# Shaping a nanobody against an RNA phosphodiesterase

A histidine sits on a helix of the target, between an acidic neighbour and a patch of aliphatic side chains, offering a ring that can both pack and form hydrogen bonds. This helix, a nearby strand and the following loop form the site on the RNA 2',3'-cyclic 3'-phosphodiesterase from Enteractinococcus.

Target sequence: MTRYFIGLMLPPPVQAHLTGLVNTIRAALPAQRPLKVSWNHPADLHCTLVFIGHSHDEHRLVISMTEVAAQLPATTLTLAGATHWLGRNSLAVPVKGADELGTAFIERMGQLSSDRWAGRRPFHGHVTIGRVRPRPRPAEDLFTQHIVEPVAWQATQVQLVRGTDASSGPRYRVVAHAPLAGPLNI

Starting nanobody: EVQLVESGGGVVQPGGSLRLSCAASGSIKDIVVEAWYRQAPGKQRELVALITDSDSPKSADSVKGRFTISRVNAKDTVYLQMNSLRPEDTALYYCYMIMKEEYGYSEYWGQGTLVTVSS

All structures and binding outcomes here are computed predictions, with no experimental measurement behind them. Each design is built on the best one so far, called the reference, and compared with it. Substitutions are always in the nanobody, and numbering runs sequentially along each chain rather than following an antibody scheme.

## 1. Tyr96Asp, Tyr105Met and Glu107Phe

All three positions lie in CDR3. Tyr96 rests on target Pro179, and Glu107 grazes the surface nearby. Tyr105 lies against target Glu58, His59, Val62, Val175 and Ala176, pairing its backbone with that of Val175.

Predicted affinity decreases sharply, and no reliable binding arrangement emerges. Removing two interface rings is a plausible cause.

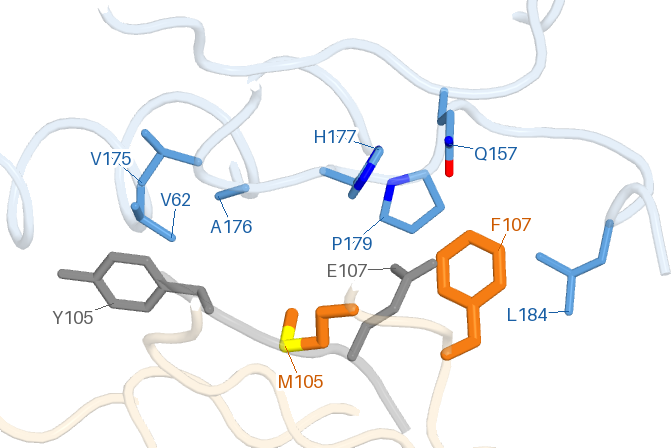
Tyr105Met and Glu107Phe, overlaid on the earlier pose near target Val62, Val175 and Pro179, with old side chains gray, new ones orange and target residues blue. Here and below, any dashes link polar atoms that lie close in one sampled model; the text follows the consensus of the predictions, so the two can differ.

## 2. Val32Ser and Tyr105Arg

Val32 in CDR1 contacts target His59 and Ile63, while Tyr105 spans helix and strand.

The modelled interface deteriorates severely, leaving the nanobody's placement uncertain. Both replacements are more polar, which probably suits this largely nonpolar patch poorly.

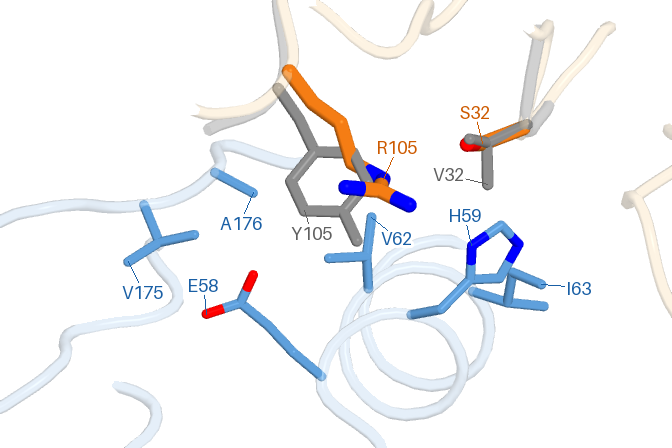
Tyr105Arg and Val32Ser, overlaid on the earlier pose near target His59, Val62 and Ile63.

## 3. Val33Ile and Glu107Ser

Val33 in CDR1 only just reaches target Ile63 and Thr66. Glu107 brushes target Gln157, His177 and Pro179.

Predicted affinity increases, and this design becomes the reference. Ile33 now sits firmly against Ile63 and Thr66, suggesting that its extra carbon fills a gap. Ser107 only skims His177. The nanobody's Asp55 also no longer lies close to the like charge of target Glu67, so several effects may contribute.

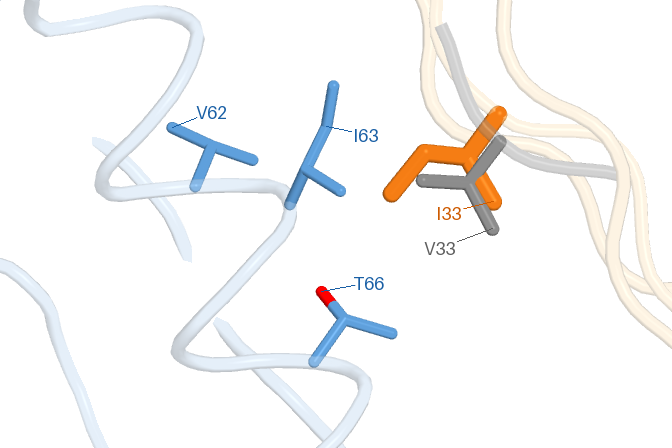
Val33Ile beside target Val62, Ile63 and Thr66.

## 4. Gly104Ala and Tyr105Met

Gly104 in CDR3 lightly touches target Val175, next to the backbone pairing made by Tyr105.

The pair is expected to reduce affinity greatly, and the model finds no dependable pose. Methionine is hydrophobic, but may be a poor stand-in for a broad, rigid ring.

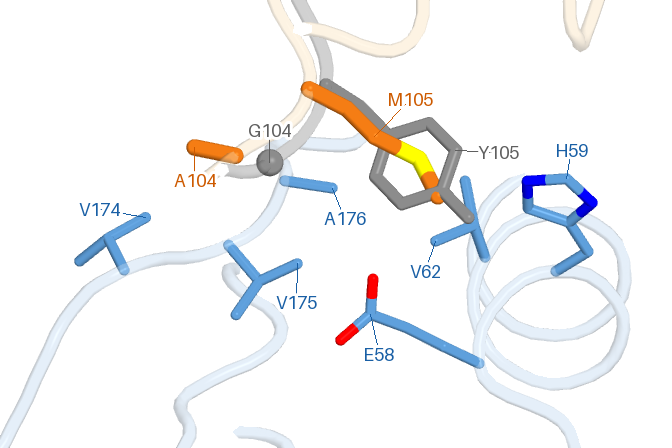
Tyr105Met and Gly104Ala near target Val62, Val175 and Ala176.

## 5. Leu50Ile and Tyr105Ser

Leu50 in CDR2 has marginal contact with target Thr66 and Glu67. Tyr105 covers target Glu58, Val62 and Ala176.

Predicted affinity decreases steeply, with no convincing complex. Serine retains a hydroxyl but probably cannot reach across the space that tyrosine fills.

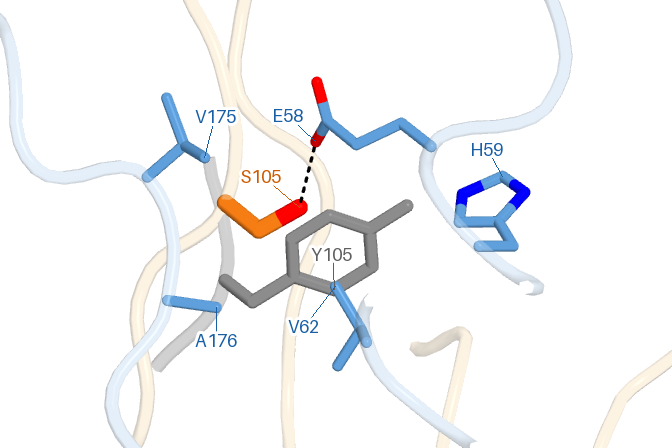
Tyr105Ser near target Glu58, Val62 and Ala176.

## 6. Thr52Gly and Tyr96Phe

Thr52 in CDR2 leans on target Ile63, and Tyr96 on target Pro179.

Predicted affinity is essentially unchanged, so the reference stays. Phe96 preserves the proline contact, suggesting that the hydroxyl is dispensable here. Gly52 hardly reaches Ile63, while the nanobody's Tyr105 gains a hydrogen bond to target Glu58; these shifts may offset each other.

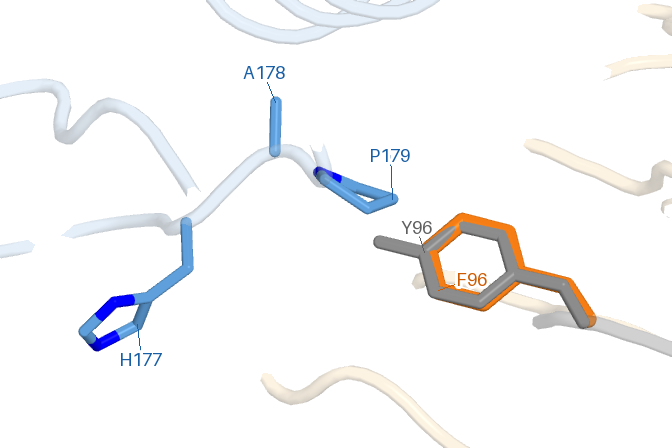
Tyr96Phe beside target His177, Ala178 and Pro179.

## 7. Tyr105Met and Ser107Tyr

Tyr105 bridges target Val62 and Ala176, whereas Ser107 merely grazes target His177.

The modelled interface deteriorates badly, and no pose can be trusted. A ring two positions along apparently cannot make up for the one removed.

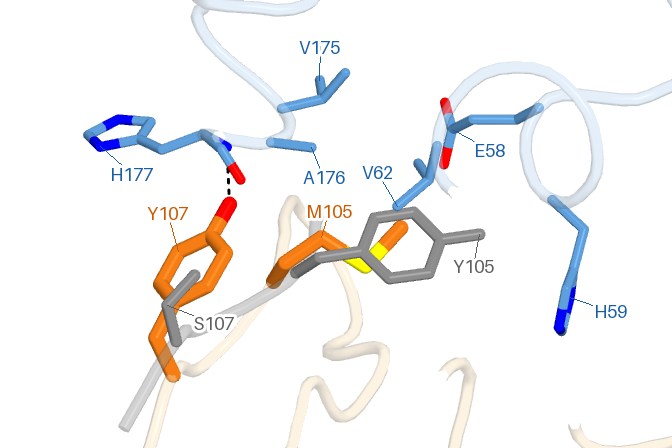
Tyr105Met and Ser107Tyr near target Val62, Ala176 and His177.

## 8. Asp53Glu, Gly104Ala and Tyr105Arg

Asp53 in CDR2 forms a hydrogen bond with target His59. Gly104 and Tyr105 run alongside target Val175.

A large decrease in predicted affinity follows, without a credible docking position. Arginine could in principle pair with target Glu58, but nothing here suggests that charge can replace the tyrosine's fit.

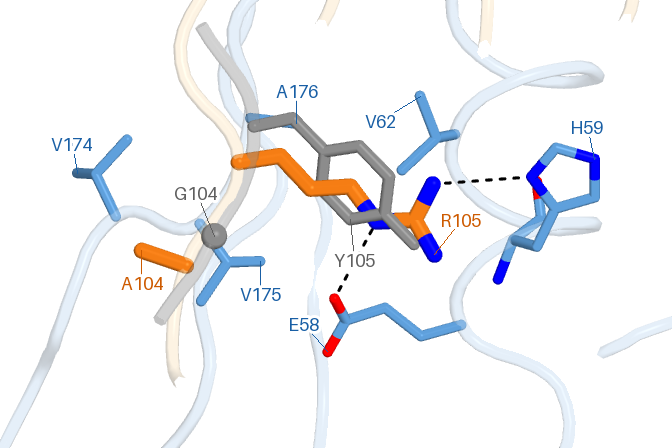
Tyr105Arg and Gly104Ala near target Glu58, Val62 and Val175.

## 9. Thr52Val, Lys58Asn and Lys100Phe

In CDR2, Thr52 contacts target Ile63, and Lys58 forms a salt bridge with target Glu67. Lys100 in CDR3 just brushes target Glu58.

These substitutions are expected to reduce affinity drastically, and the pose becomes unreliable. Asparagine cannot supply the salt bridge's positive charge, a likely cost, although the other changes may share responsibility.

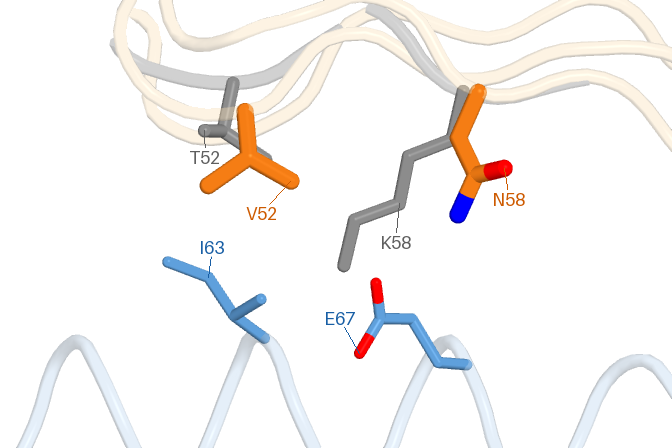
Thr52Val and Lys58Asn beside target Ile63 and Glu67.

## 10. Tyr103Glu and Tyr105Gln

Tyr103 in CDR3 lies against target Arg173 and hydrogen-bonds to it through its own backbone. Tyr105 sits between helix and strand.

Again the modelled interface deteriorates markedly, with no settled arrangement. Two flexible polar side chains presumably cover this surface less well than rings do.

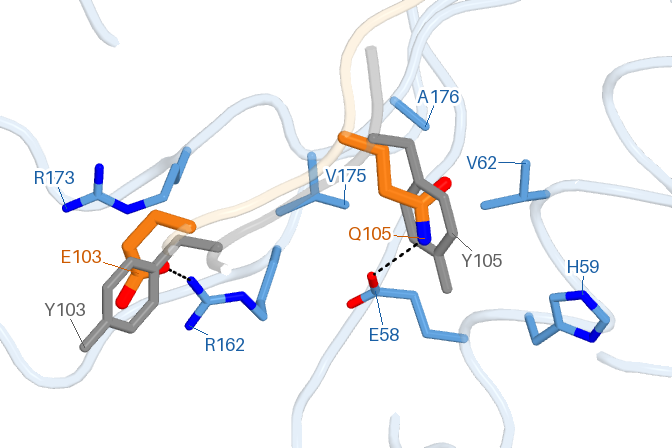
Tyr105Gln and Tyr103Glu near target Val62, Arg173 and Val175.

## 11. Leu50Phe and Gly104Asp

Leu50 skims target Thr66 and Glu67, and Gly104 skims target Val175.

Predicted affinity holds about level, and the reference is retained. Phe50 now contacts Glu67 and Asp104 contacts Val175. Both positions accept more bulk, but each pairs a nonpolar side chain with a charged one, which may explain the lack of benefit.

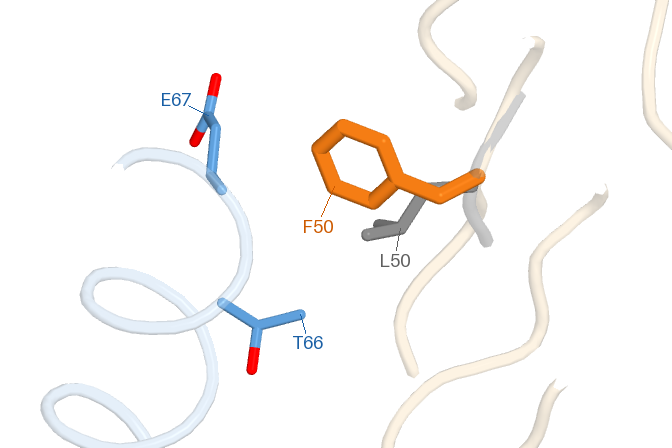
Leu50Phe beside target Thr66 and Glu67.

## 12. Lys100Tyr and Gly104Thr

Both CDR3 residues make only glancing contact, Lys100 with target Glu58 and Gly104 with target Val175.

The modelled interface improves, making this the new reference. Tyr100 settles against target His59, and Thr104 hydrogen-bonds to the backbone of Val175. Elsewhere, Ile33 reaches target Val62, Tyr105 bonds to target Glu58, and the backbone of Tyr103 bonds to target Arg162. The loop seems better seated overall, though neither substitution can be credited alone.

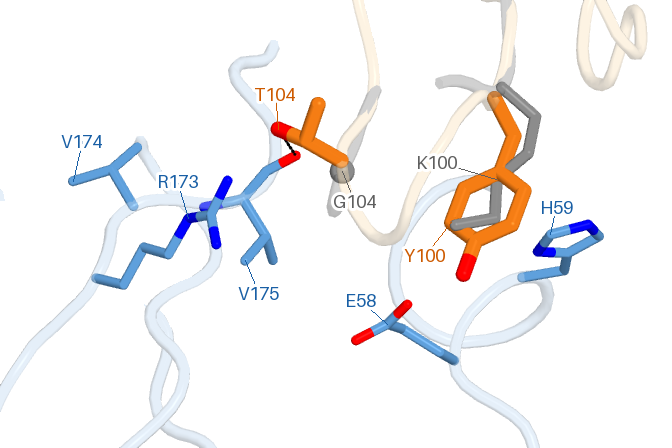
Lys100Tyr and Gly104Thr near target Glu58, His59 and Val175.

## 13. Tyr96Leu and Tyr105Trp

Tyr96 covers target Pro179. Besides its packing and backbone pairing, Tyr105 now hydrogen-bonds to target Glu58 and His59.

Predicted affinity decreases substantially. Leu96 makes no lasting contact, and framework Tyr37 also leaves Pro179. Trp105 keeps much of the packing and the bond to Glu58, but loses the bonds to His59 and the backbone pairing with target Val175. The larger ring may push the loop out of register.

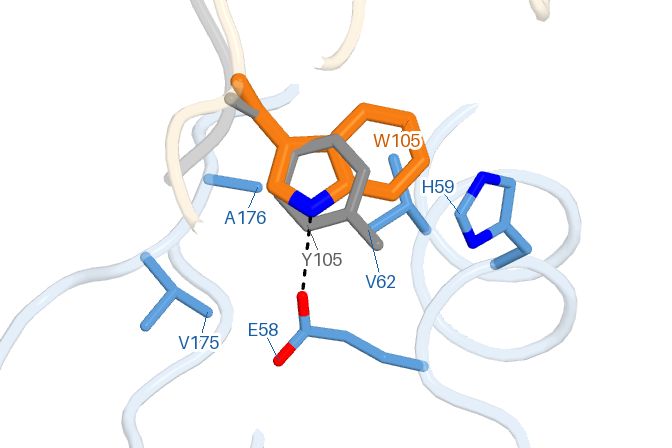
Tyr105Trp among target Glu58, His59, Val62, Val175 and Ala176.

## 14. Tyr96Lys, Tyr100Phe and Tyr103Trp

Tyr96 contacts target Pro179, Tyr100 contacts target His59, and the backbone of Tyr103 bonds to target Arg162.

This combination is expected to reduce affinity heavily, and it yields no trustworthy pose. Lysine in place of the ring against proline is a reasonable suspect, but the aromatic swaps cannot be cleared.

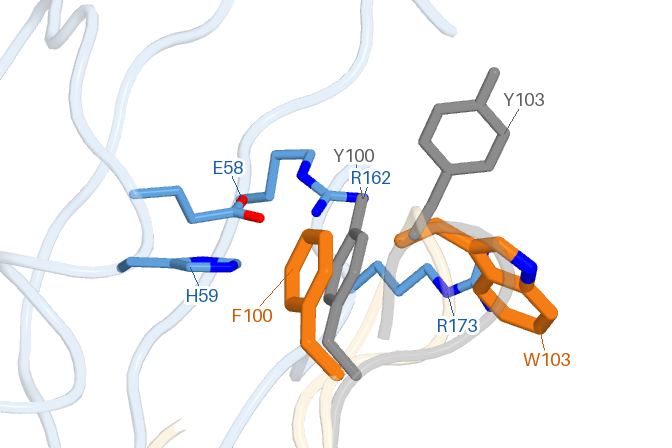
Tyr103Trp and Tyr100Phe, overlaid on the earlier pose near target His59, Arg162 and Arg173.

## 15. Tyr100Asp and Thr104Asn

Tyr100 rests on target His59, while Thr104 bonds to the backbone of target Val175.

The modelled interface deteriorates considerably. Asp100 still touches His59 and even hydrogen-bonds to it. Asn104 touches Val175 without the backbone bond, and the nanobody's Ile33 loses target Val62. Trading a ring for a negative charge near target Glu58 may outweigh the new bond.

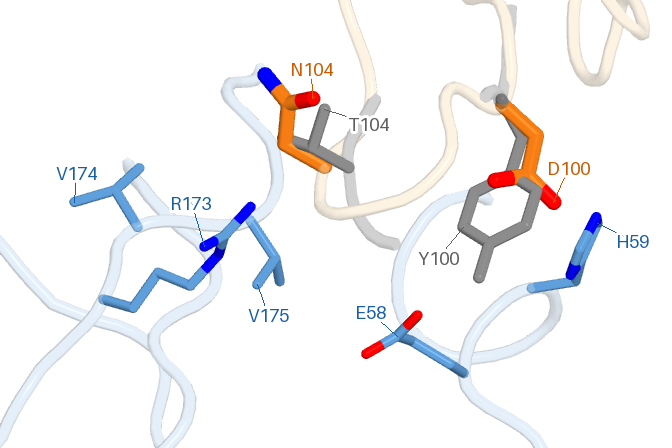
Thr104Asn and Tyr100Asp near target Glu58, His59 and Val175.

## 16. Asp53Tyr, Lys58Arg and Ile98Val

In the current reference, Asp53 has no persistent target contact. Lys58 forms its salt bridge with target Glu67, and Ile98 in CDR3 contacts target Val62.

The substitutions are expected to enhance affinity, and the design becomes the reference. Tyr53 lies across target His59 and Ile63, Arg58 maintains the salt bridge, and Val98 only grazes Val62. Framework Arg45 and Trp109 lose contact with target Leu184. The added aromatic cover on the helix is the likeliest benefit, though it is not tested separately.

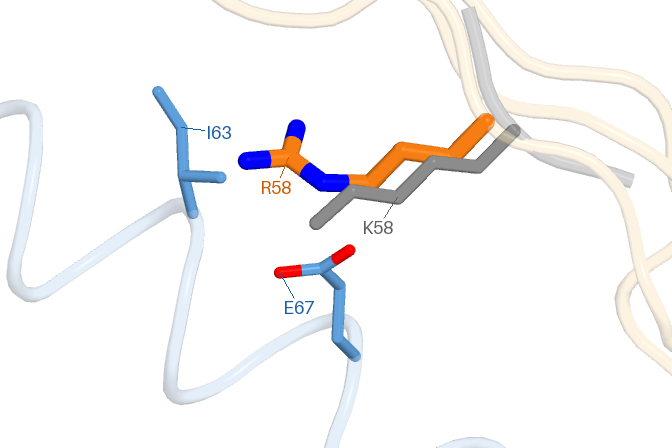
Lys58Arg beside target Ile63 and Glu67.

## 17. Leu50Val, Tyr96Phe and Tyr105Trp

Leu50 brushes target Thr66 and Glu67, Tyr96 rests on target Pro179, and Tyr105 links target Glu58 and His59 to the strand.

Predicted affinity decreases sharply, and the nanobody moves to another surface. Val50 meets target Pro12 and Pro13, Phe96 meets target Thr19, and Trp105 lies among target residues including Leu18, Trp39 and Pro42. Since Phe96 was tolerated earlier, tryptophan's fit at the original site is the stronger suspect.

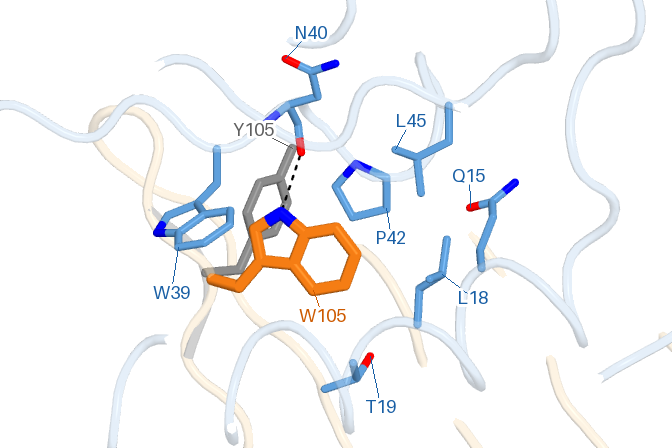
Tyr105Trp near target Leu18, Thr19 and Trp39, with the old binder overlaid on the new pose.

## 18. Tyr103Gly, Thr104Val and Ser106Pro

The backbone of Tyr103 bonds to target Arg162, and Thr104 bonds to the backbone of target Val175. Ser106, also in CDR3, has no consistent target contact.

Predicted affinity barely moves, and the reference stands. Gly103 keeps the Arg162 bond, which needs no side chain. Val104 loses its hydrogen bond and only skims the strand, while Pro106 stays clear of the target. Neither the ring at 103 nor the hydroxyl at 104 appears essential in this combination.

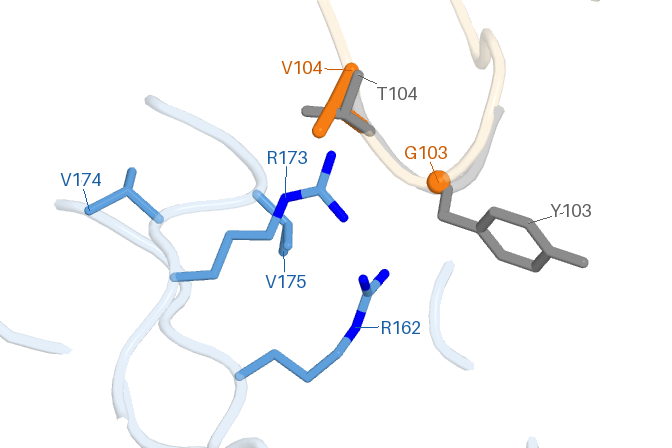
Thr104Val and Tyr103Gly near target Arg162, Arg173 and Val175.

## The best design and what the target favors

Design 16 is the best overall, with a confidently modelled interface and predicted affinity far above the start. It carries Val33Ile, Asp53Tyr, Lys58Arg, Ile98Val, Lys100Tyr, Gly104Thr and Glu107Ser.

Final nanobody: EVQLVESGGGVVQPGGSLRLSCAASGSIKDIVIEAWYRQAPGKQRELVALITYSDSPRSADSVKGRFTISRVNAKDTVYLQMNSLRPEDTALYYCYMVMYEEYTYSSYWGQGTLVTVSS

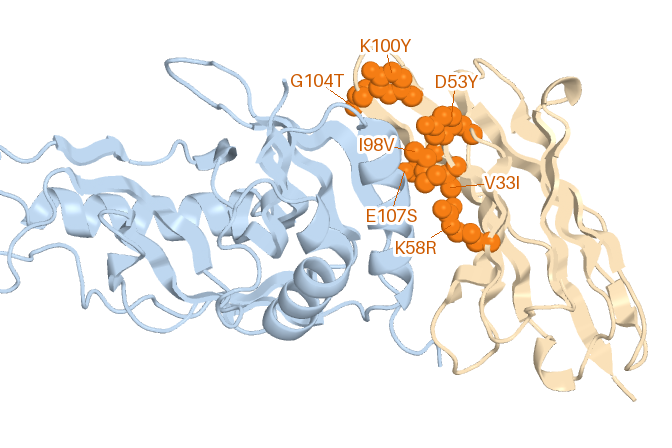
The final complex, with the target pale blue, the nanobody pale orange and side chains that differ from the start as orange spheres.

Above all, the predictions favor tyrosine at nanobody position 105, where it packs between helix and strand, bonds to target Glu58 and His59, and pairs its backbone with target Val175. Every design replacing it fares far worse, although each also carries other substitutions.

Along the target helix, they favor aliphatic Val32 and Ile33 against Ile63 and its neighbours, aromatic Tyr53 and Tyr100 against His59, and a positive side chain at nanobody position 58 facing Glu67. Target Pro179 is best met by tyrosine or phenylalanine at 96. Threonine suits 104, but this position and 103 allow more variety.

The predictions argue against replacing Tyr105, even with tryptophan, against non-aromatic residues at 96, and against giving up the salt bridge or placing an acid at 100. Improvements come from extending peripheral contacts while the central tyrosine stays in place.